Student: This acylphosphatase site mixes hydrophobic side chains with charges of both signs, where a helix lies beside a strand. How can a nanobody cover the greasy parts while satisfying the polar ones?

The target sequence: MLVRYKAIVLGKVQGVGFRYFTQHEALKHHINGTVRNLDDGSVEIDAEGEREDIARFIQAVKKGPMFSKVQEIKINKQEDTKHYTSFTIAY

The starting nanobody: EVQLVESGGGLVQAGGSLRLFCAASGFTDDLFISAWLRQAPGKRREWVATIYIDGSTEYADSVKDRFTISRDNAKNTVSLQMNSLKPEDTAIYFCARTNSVVDGWSEENADYWGQGTQVTVSS

Backbone model:
């Protein structure tokens, strides 16, 4: 069953390869959607997939790449799906 | 309106077992970190167990190997199986949840709390 979650990643997460790390993890966990930097220094992930895959994906993202420091990920379920066909870095 | 409601508390003899339930209603989200905490008379509330969004679990040393936290997504409940109960397990037990994924449980991260259920373990 397809569900969609938005996640806001807080911490030292910009300028450290975080978006590319996230894209790699999304492919591994069968997640479609987007990742982008926000103006406040956080990263937004829009993730679409099976509920269990999203749960594992978010836990993997919590680890982050070398030189990142993920302090918190705030997750919120979305009422709609966008039917993403890939996982892309948005700007 | 969102609610967490604990149930399953009661009086039990030392060495006995109880199963607590935390029923959630009004939530549209189904991914949360959920935890049980407890507060004995005259003491601070202490963390007992956590279940993370991926199903992994973590326990306080005082309850490890005796308590098991689990989640039933179909019923939107979190439960705490308590075995080999001791008088020092006597407390009001609270469930809590958060949509913030962090390392370890923190009370300041809890977004929702239940009202609690009393567990009394007689010697």

Tutor: In the starting model, CDR1 and CDR2 meet the helix, while CDR3 pairs with the strand backbone. Every structure and binding effect here is computed, based on how a prediction judges the interface, and none is measured. Numbering is sequential along each chain. Each candidate mutates the parent, the best nanobody so far.

Student: Should I worry about D to W at position 29 with L to Q at 31?

Tutor: Yes, predicted binding is far worse. Binder D29 hydrogen-bonds to target K77's backbone, and L31 rests against target Y5, R51 and A55. Glutamine may suit that patch poorly, but no reliable pose emerges.

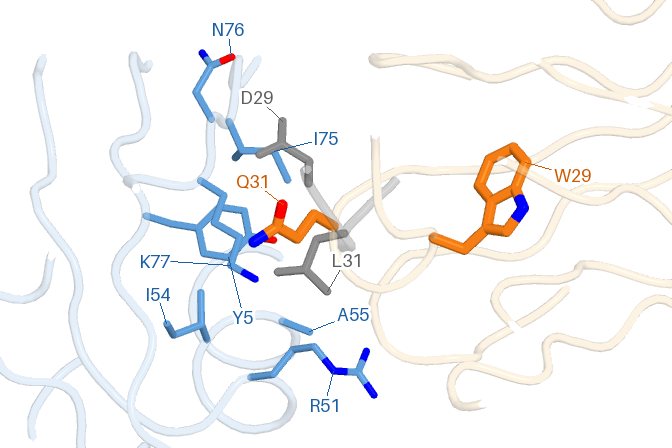
Mutations to W29 and Q31 on the parent's pose near target Y5 and K77, with old side chains gray, new ones orange and target residues blue. Only one of the repeated predictions is pictured each time, with dashes for its possible hydrogen bonds; only those that persist from model to model count as bonds in the text.

Student: Would D to Y at position 29, I to V at 53 and D to Q at 103 tighten or loosen the grip?

Tutor: Loosen it greatly, with no dependable complex predicted. Valine shortens a side chain touching target A55, I58, Q59 and I75, and glutamine cannot keep the salt bridge to target K62.

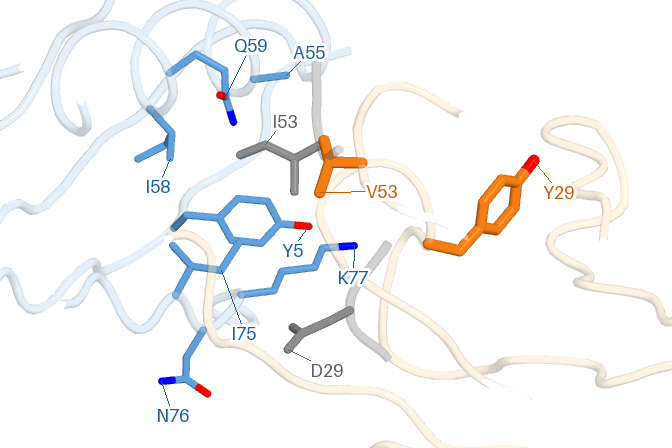
Mutations to Y29 and V53 near target K77 and I58.

Student: How does N to L at position 99 with D to G at 103 compare?

Tutor: It is expected to bind far more weakly, and its placement is uncertain. Leucine lacks the amide that hydrogen-bonds to target I75 and N76, while glycine removes the charge facing target K62.

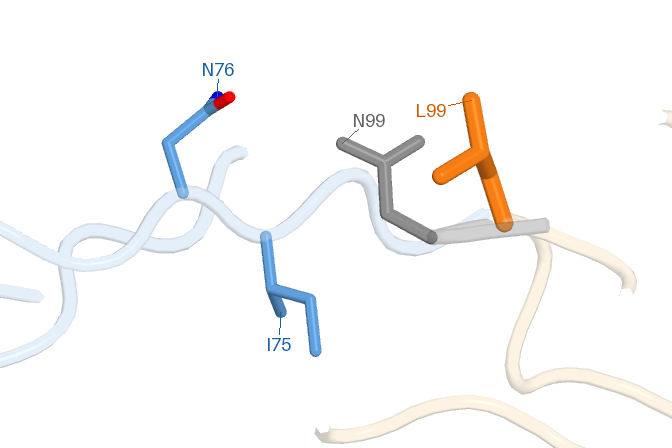
Mutation to L99 near target I75 and N76.

Student: Might D to K at position 54 and S to K at 100 wreck binding?

Tutor: Yes, it is predicted to fall sharply. The parent's residues touch target Q59 and E72. Two lysines might be repelled by this site's positive charges, though without a trustworthy pose that is conjecture.

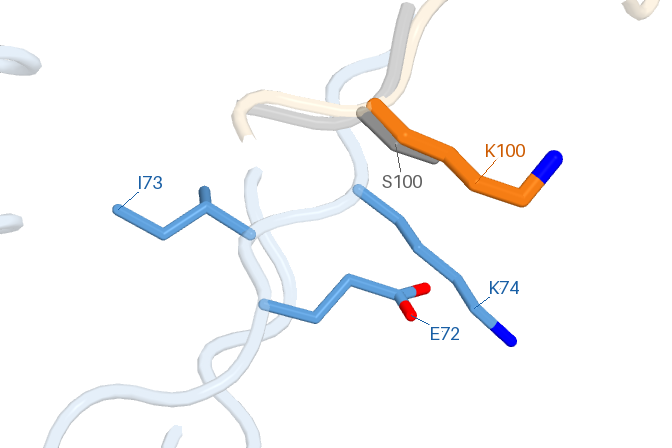
Mutation to K100 near target E72 and K74.

Student: Tighter or looser with L to F at position 31, I to V at 53 and D to N at 54?

Tutor: Much looser, by prediction, with no settled pose. All three original residues lie against the target helix. Positions 31 and 53 stay hydrophobic, so shape may matter too.

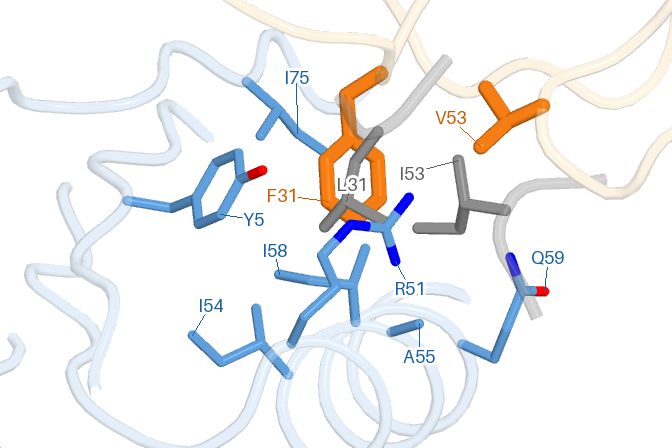
Mutations to F31 and V53 near target Y5, A55 and I58.

Student: Describe binding with S to A at position 100 and D to I at 103.

Tutor: It is modelled as weaker. The new residues still touch target E72 and K62, but lose a hydrogen bond and a salt bridge, respectively. A new backbone hydrogen bond from binder V102 to K62 apparently doesn't compensate.

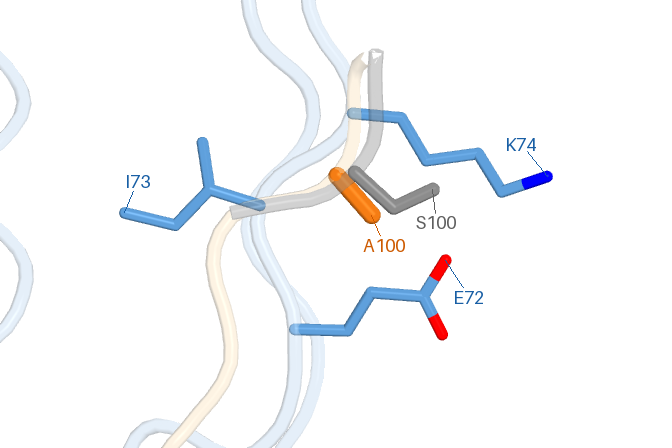
Mutation to A100 near target E72.

Student: Should I fear D to G at position 30, D to S at 54 and S to D at 100?

Tutor: Yes, computed binding drops steeply, leaving no credible pose. Glycine forfeits binder D30's salt bridges to target R51 and K77, and the new aspartate could repel target E72.

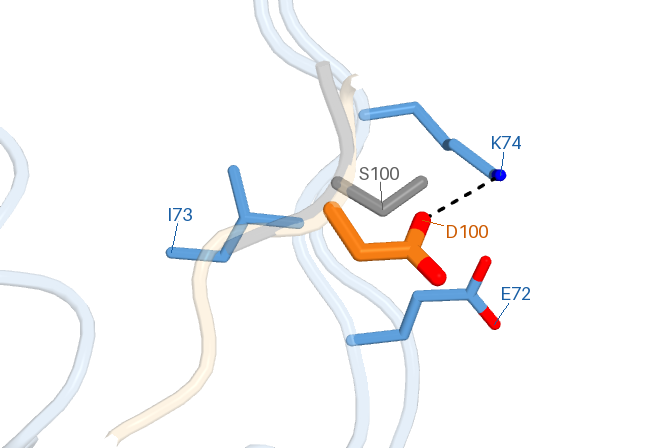
Mutation to D100 near target E72 and K74.

Student: Would D to E at position 29 with V to W at 101 strengthen or weaken the hold?

Tutor: Weaken it severely, the prediction says. Binder V101 sits against target K62 and pairs with target I73's backbone. Tryptophan may be too bulky there, but the candidate cannot be placed reliably.

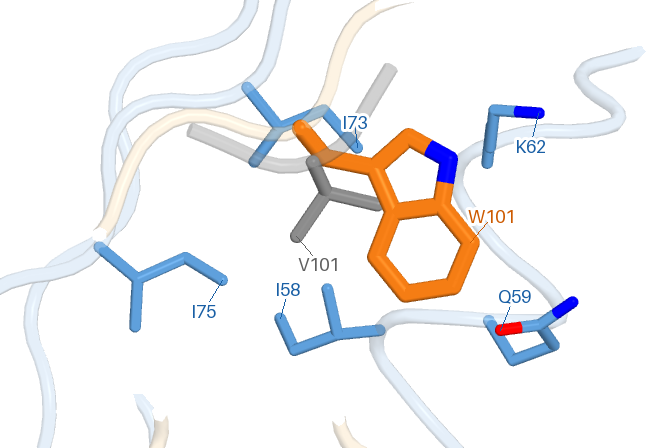
Mutation to W101 near target K62 and I73.

Student: How does D to L at position 29 with L to E at 31 fare?

Tutor: Predicted binding is far weaker, with no convincing pose. Leucine's side chain cannot hydrogen-bond to target K77, and burying glutamate against target Y5 and A55 would probably be costly.

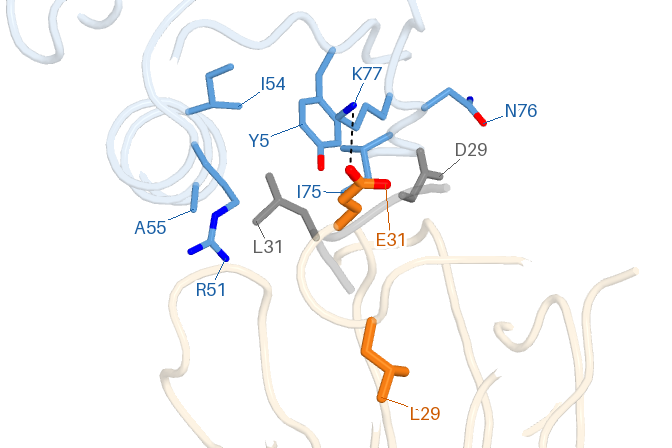
Mutations to L29 and E31 near target K77, Y5 and A55.

Student: I'm worried about Y to W at position 52 with V to T at 102. Should I be?

Tutor: No, binding is predicted to improve, and this becomes the parent. Binder T102 keeps valine's contact with target E72 and adds a backbone hydrogen bond to target K62. Threonine may suit these charged surroundings better. Position 52 only grazes target Q59 either way, though neither mutation is tested alone.

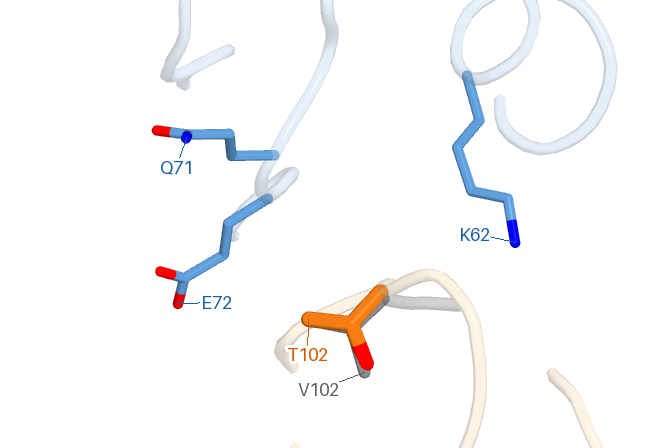
Mutation to T102 near target K62 and E72.

Student: Would N to T at position 99 with S to R at 106 tighten or loosen the grip?

Tutor: Tighten it, in the model, so both carry forward. Binder T99 keeps the hydrogen bonds to target I75, though not to N76. Binder R106 reaches target Q71's backbone, where serine has no lasting contact. That reach may help, even as binder D103 loses its salt bridge.

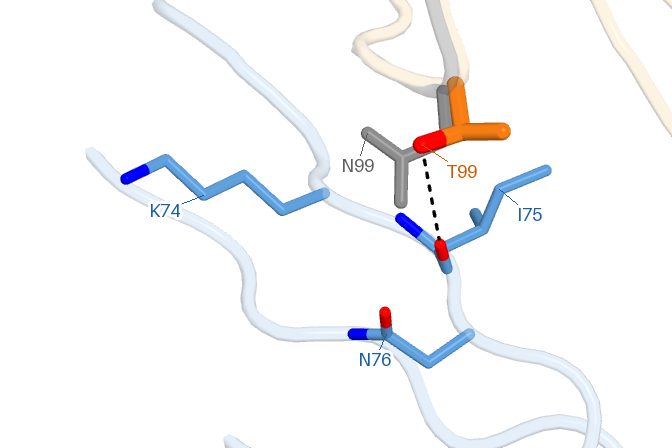
Mutation to T99 near target I75 and N76.

Student: How does L to Y at position 31 with N to Y at 109 compare?

Tutor: It is computed to bind far more weakly. Binder L31 nestles among target Y5, R51, I54 and A55, and binder N109 skims target E72. Neither tyrosine holds a contact, suggesting the ring fits leucine's niche poorly.

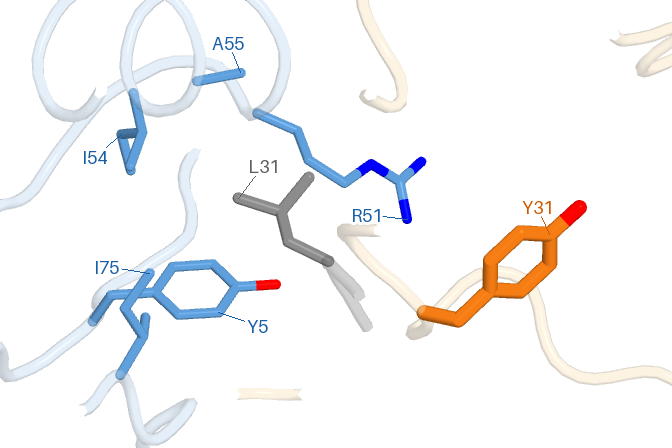
Mutation to Y31 near target Y5, R51 and I54.

Student: Could D to P at position 103, W to F at 105 and N to L at 109 ruin binding?

Tutor: No, they are expected to enhance it, giving a new parent. Binder L109 now leans on target E72, and binder V101 gains target I58. P103 only brushes the target, and position 105 stays out of steady contact, so any contribution from them may come through loop shape.

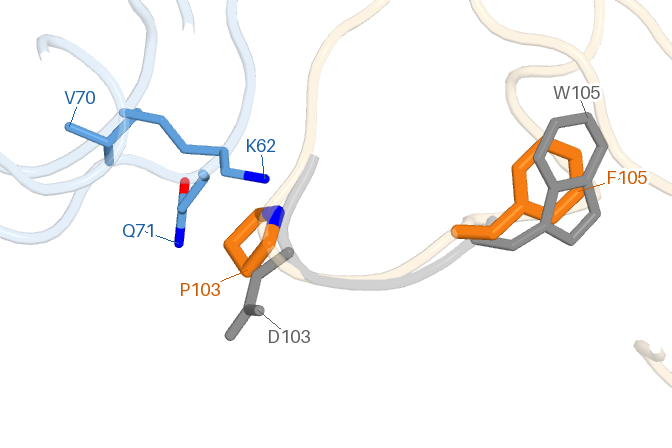
Mutations to P103 and F105, with target K62, V70 and Q71.

Student: Tighter or looser with T to I at position 102, P to D at 103 and L to N at 109?

Tutor: Far looser, as modelled. I102 keeps threonine's contacts and D103 regains the salt bridge to target K62, but N109 leaves target E72. Binder V101 loses target I58, and T99 loses one hydrogen bond to target I75. The loop's overall fit seems to outweigh one charge pair.

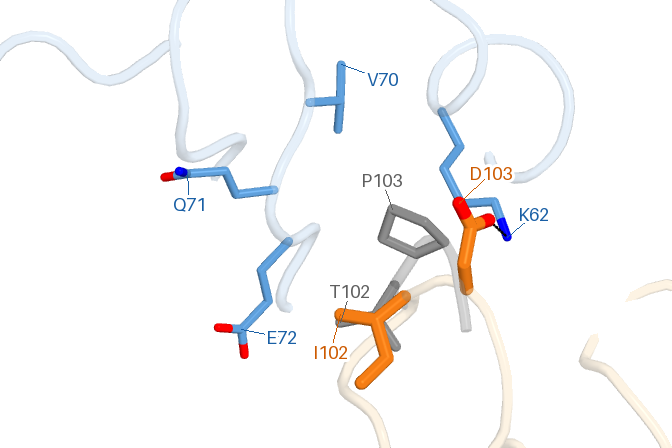
Mutations to I102 and D103 near target K62 and E72.

Student: Describe binding with T to N at position 99 and L to D at 109.

Tutor: It is predicted to be weaker than the parent's. N99 keeps the same contacts with target I75, but D109 puts a negative charge beside target E72, making repulsion a plausible cause. Binder V101 also slips off target I58.

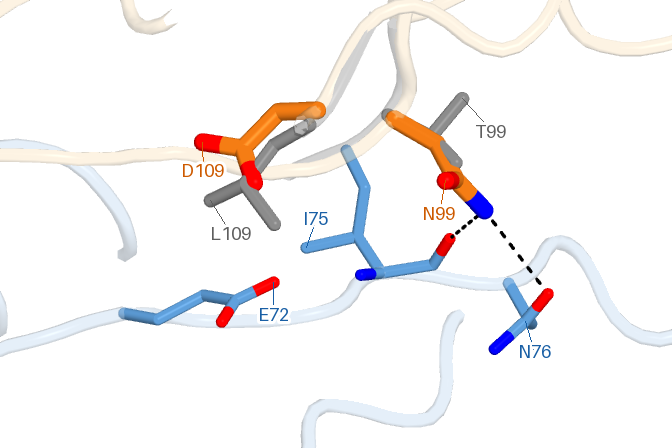
Mutations to N99 and D109 near target I75 and E72.

Student: Should I worry about I to P at position 53 with S to Y at 100?

Tutor: Yes, modelled binding worsens. Of isoleucine's target partners, proline keeps A55 but loses I58, Q59 and I75. Tyrosine lies against target E72 and K74 without serine's hydrogen bond. Either loss could matter.

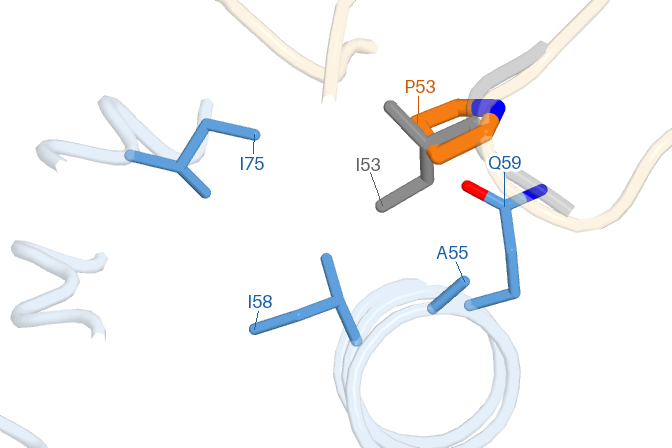
Mutation to P53 near target A55, I58 and I75.

Student: Would L to Y at position 31 with S to R at 100 strengthen or weaken the hold?

Tutor: Weaken it greatly, by prediction. R100 forms a salt bridge with target E72 but approaches positive K74. Y31 again loses leucine's contacts, and binder I53 leaves the target helix, which probably outweighs the new bridge.

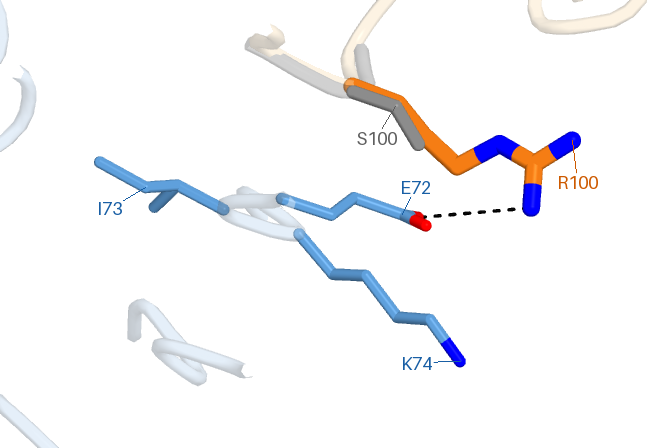
Mutation to R100 near target E72 and K74.

Student: How do S to A at position 34, I to V at 53 and S to T at 56 fare?

Tutor: Computed binding is far weaker. Positions 34 and 56 make little or no contact before or after. V53 merely grazes target A55, and binder D30 loses contacts with target Y5 and R51. Isoleucine's extra carbon may help seat the interface.

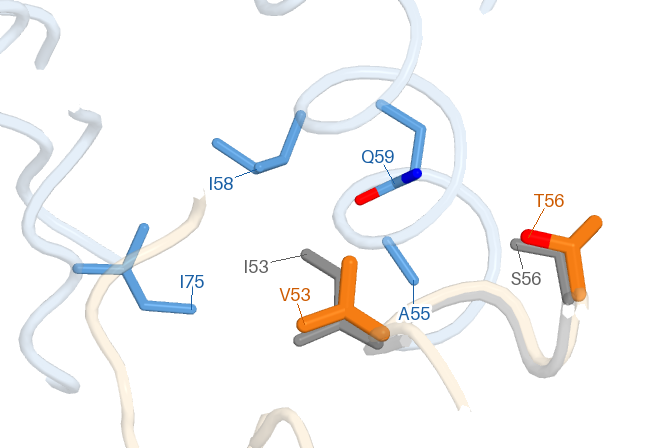
Mutations to V53 and T56 near target A55 and Q59.

Student: Might D to G at position 29, L to N at 31 and T to D at 99 wreck binding?

Tutor: Yes, a large loss is predicted, with no reliable pose. D29 has only glancing contacts in this parent, so likelier causes are polar asparagine in leucine's niche and a charge beside target I75.

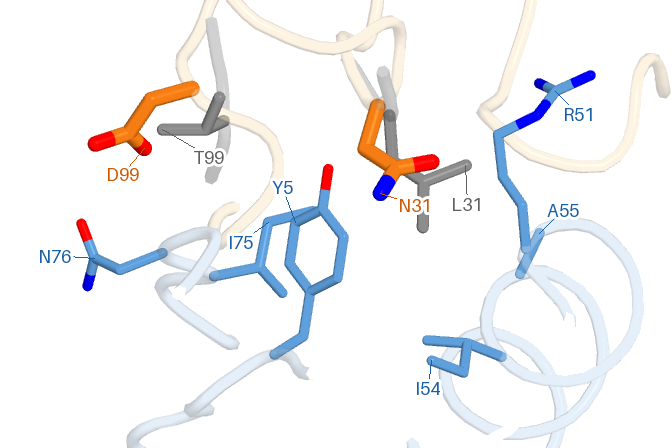
Mutations to N31 and D99 on the parent's pose near target Y5 and I75.

Student: Which candidate is best overall?

Tutor: The one carrying W52, T99, T102, P103, F105, R106 and L109. It is predicted to bind far better than the start, with a confidently modelled interface.

Its sequence: EVQLVESGGGLVQAGGSLRLFCAASGFTDDLFISAWLRQAPGKRREWVATIWIDGSTEYADSVKDRFTISRDNAKNTVSLQMNSLKPEDTAIYFCARTTSVTPGFREELADYWGQGTQVTVSS

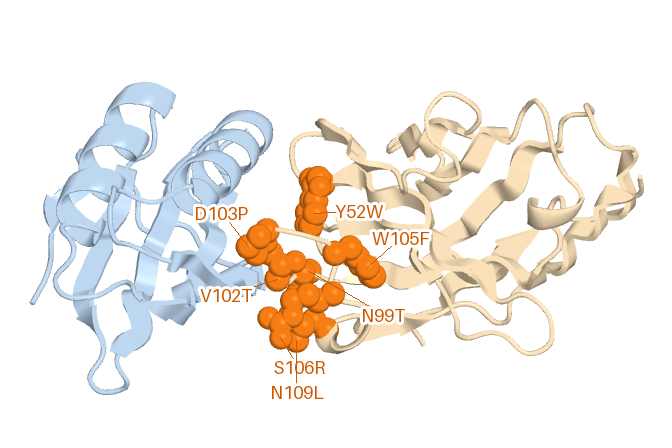
The final complex, with the target pale blue, the binder pale orange and mutated side chains as orange spheres.

Student: So what does this target want from a binder?

Tutor: At the helix, the predictions favor branched hydrophobic side chains of a particular shape: binder L31 against target Y5 and I54, and binder I53 against target I58 and I75. Nearby, the binder's acidic D30 pairs with target K77.

Along the strand, they favor compact binder residues. T99 and V101 pair with the backbone of target I75 and I73, S100 hydrogen-bonds to target E72, and T102's backbone meets target K62. The preferred loop also carries P103, a long R106 and an uncharged L109 against target E72.

They disfavor aromatic or polar replacements at binder position 31, shortening at 53, bulk at 101 and negative charge facing target E72. Because the mutations always come in groups, each of these preferences remains an inference.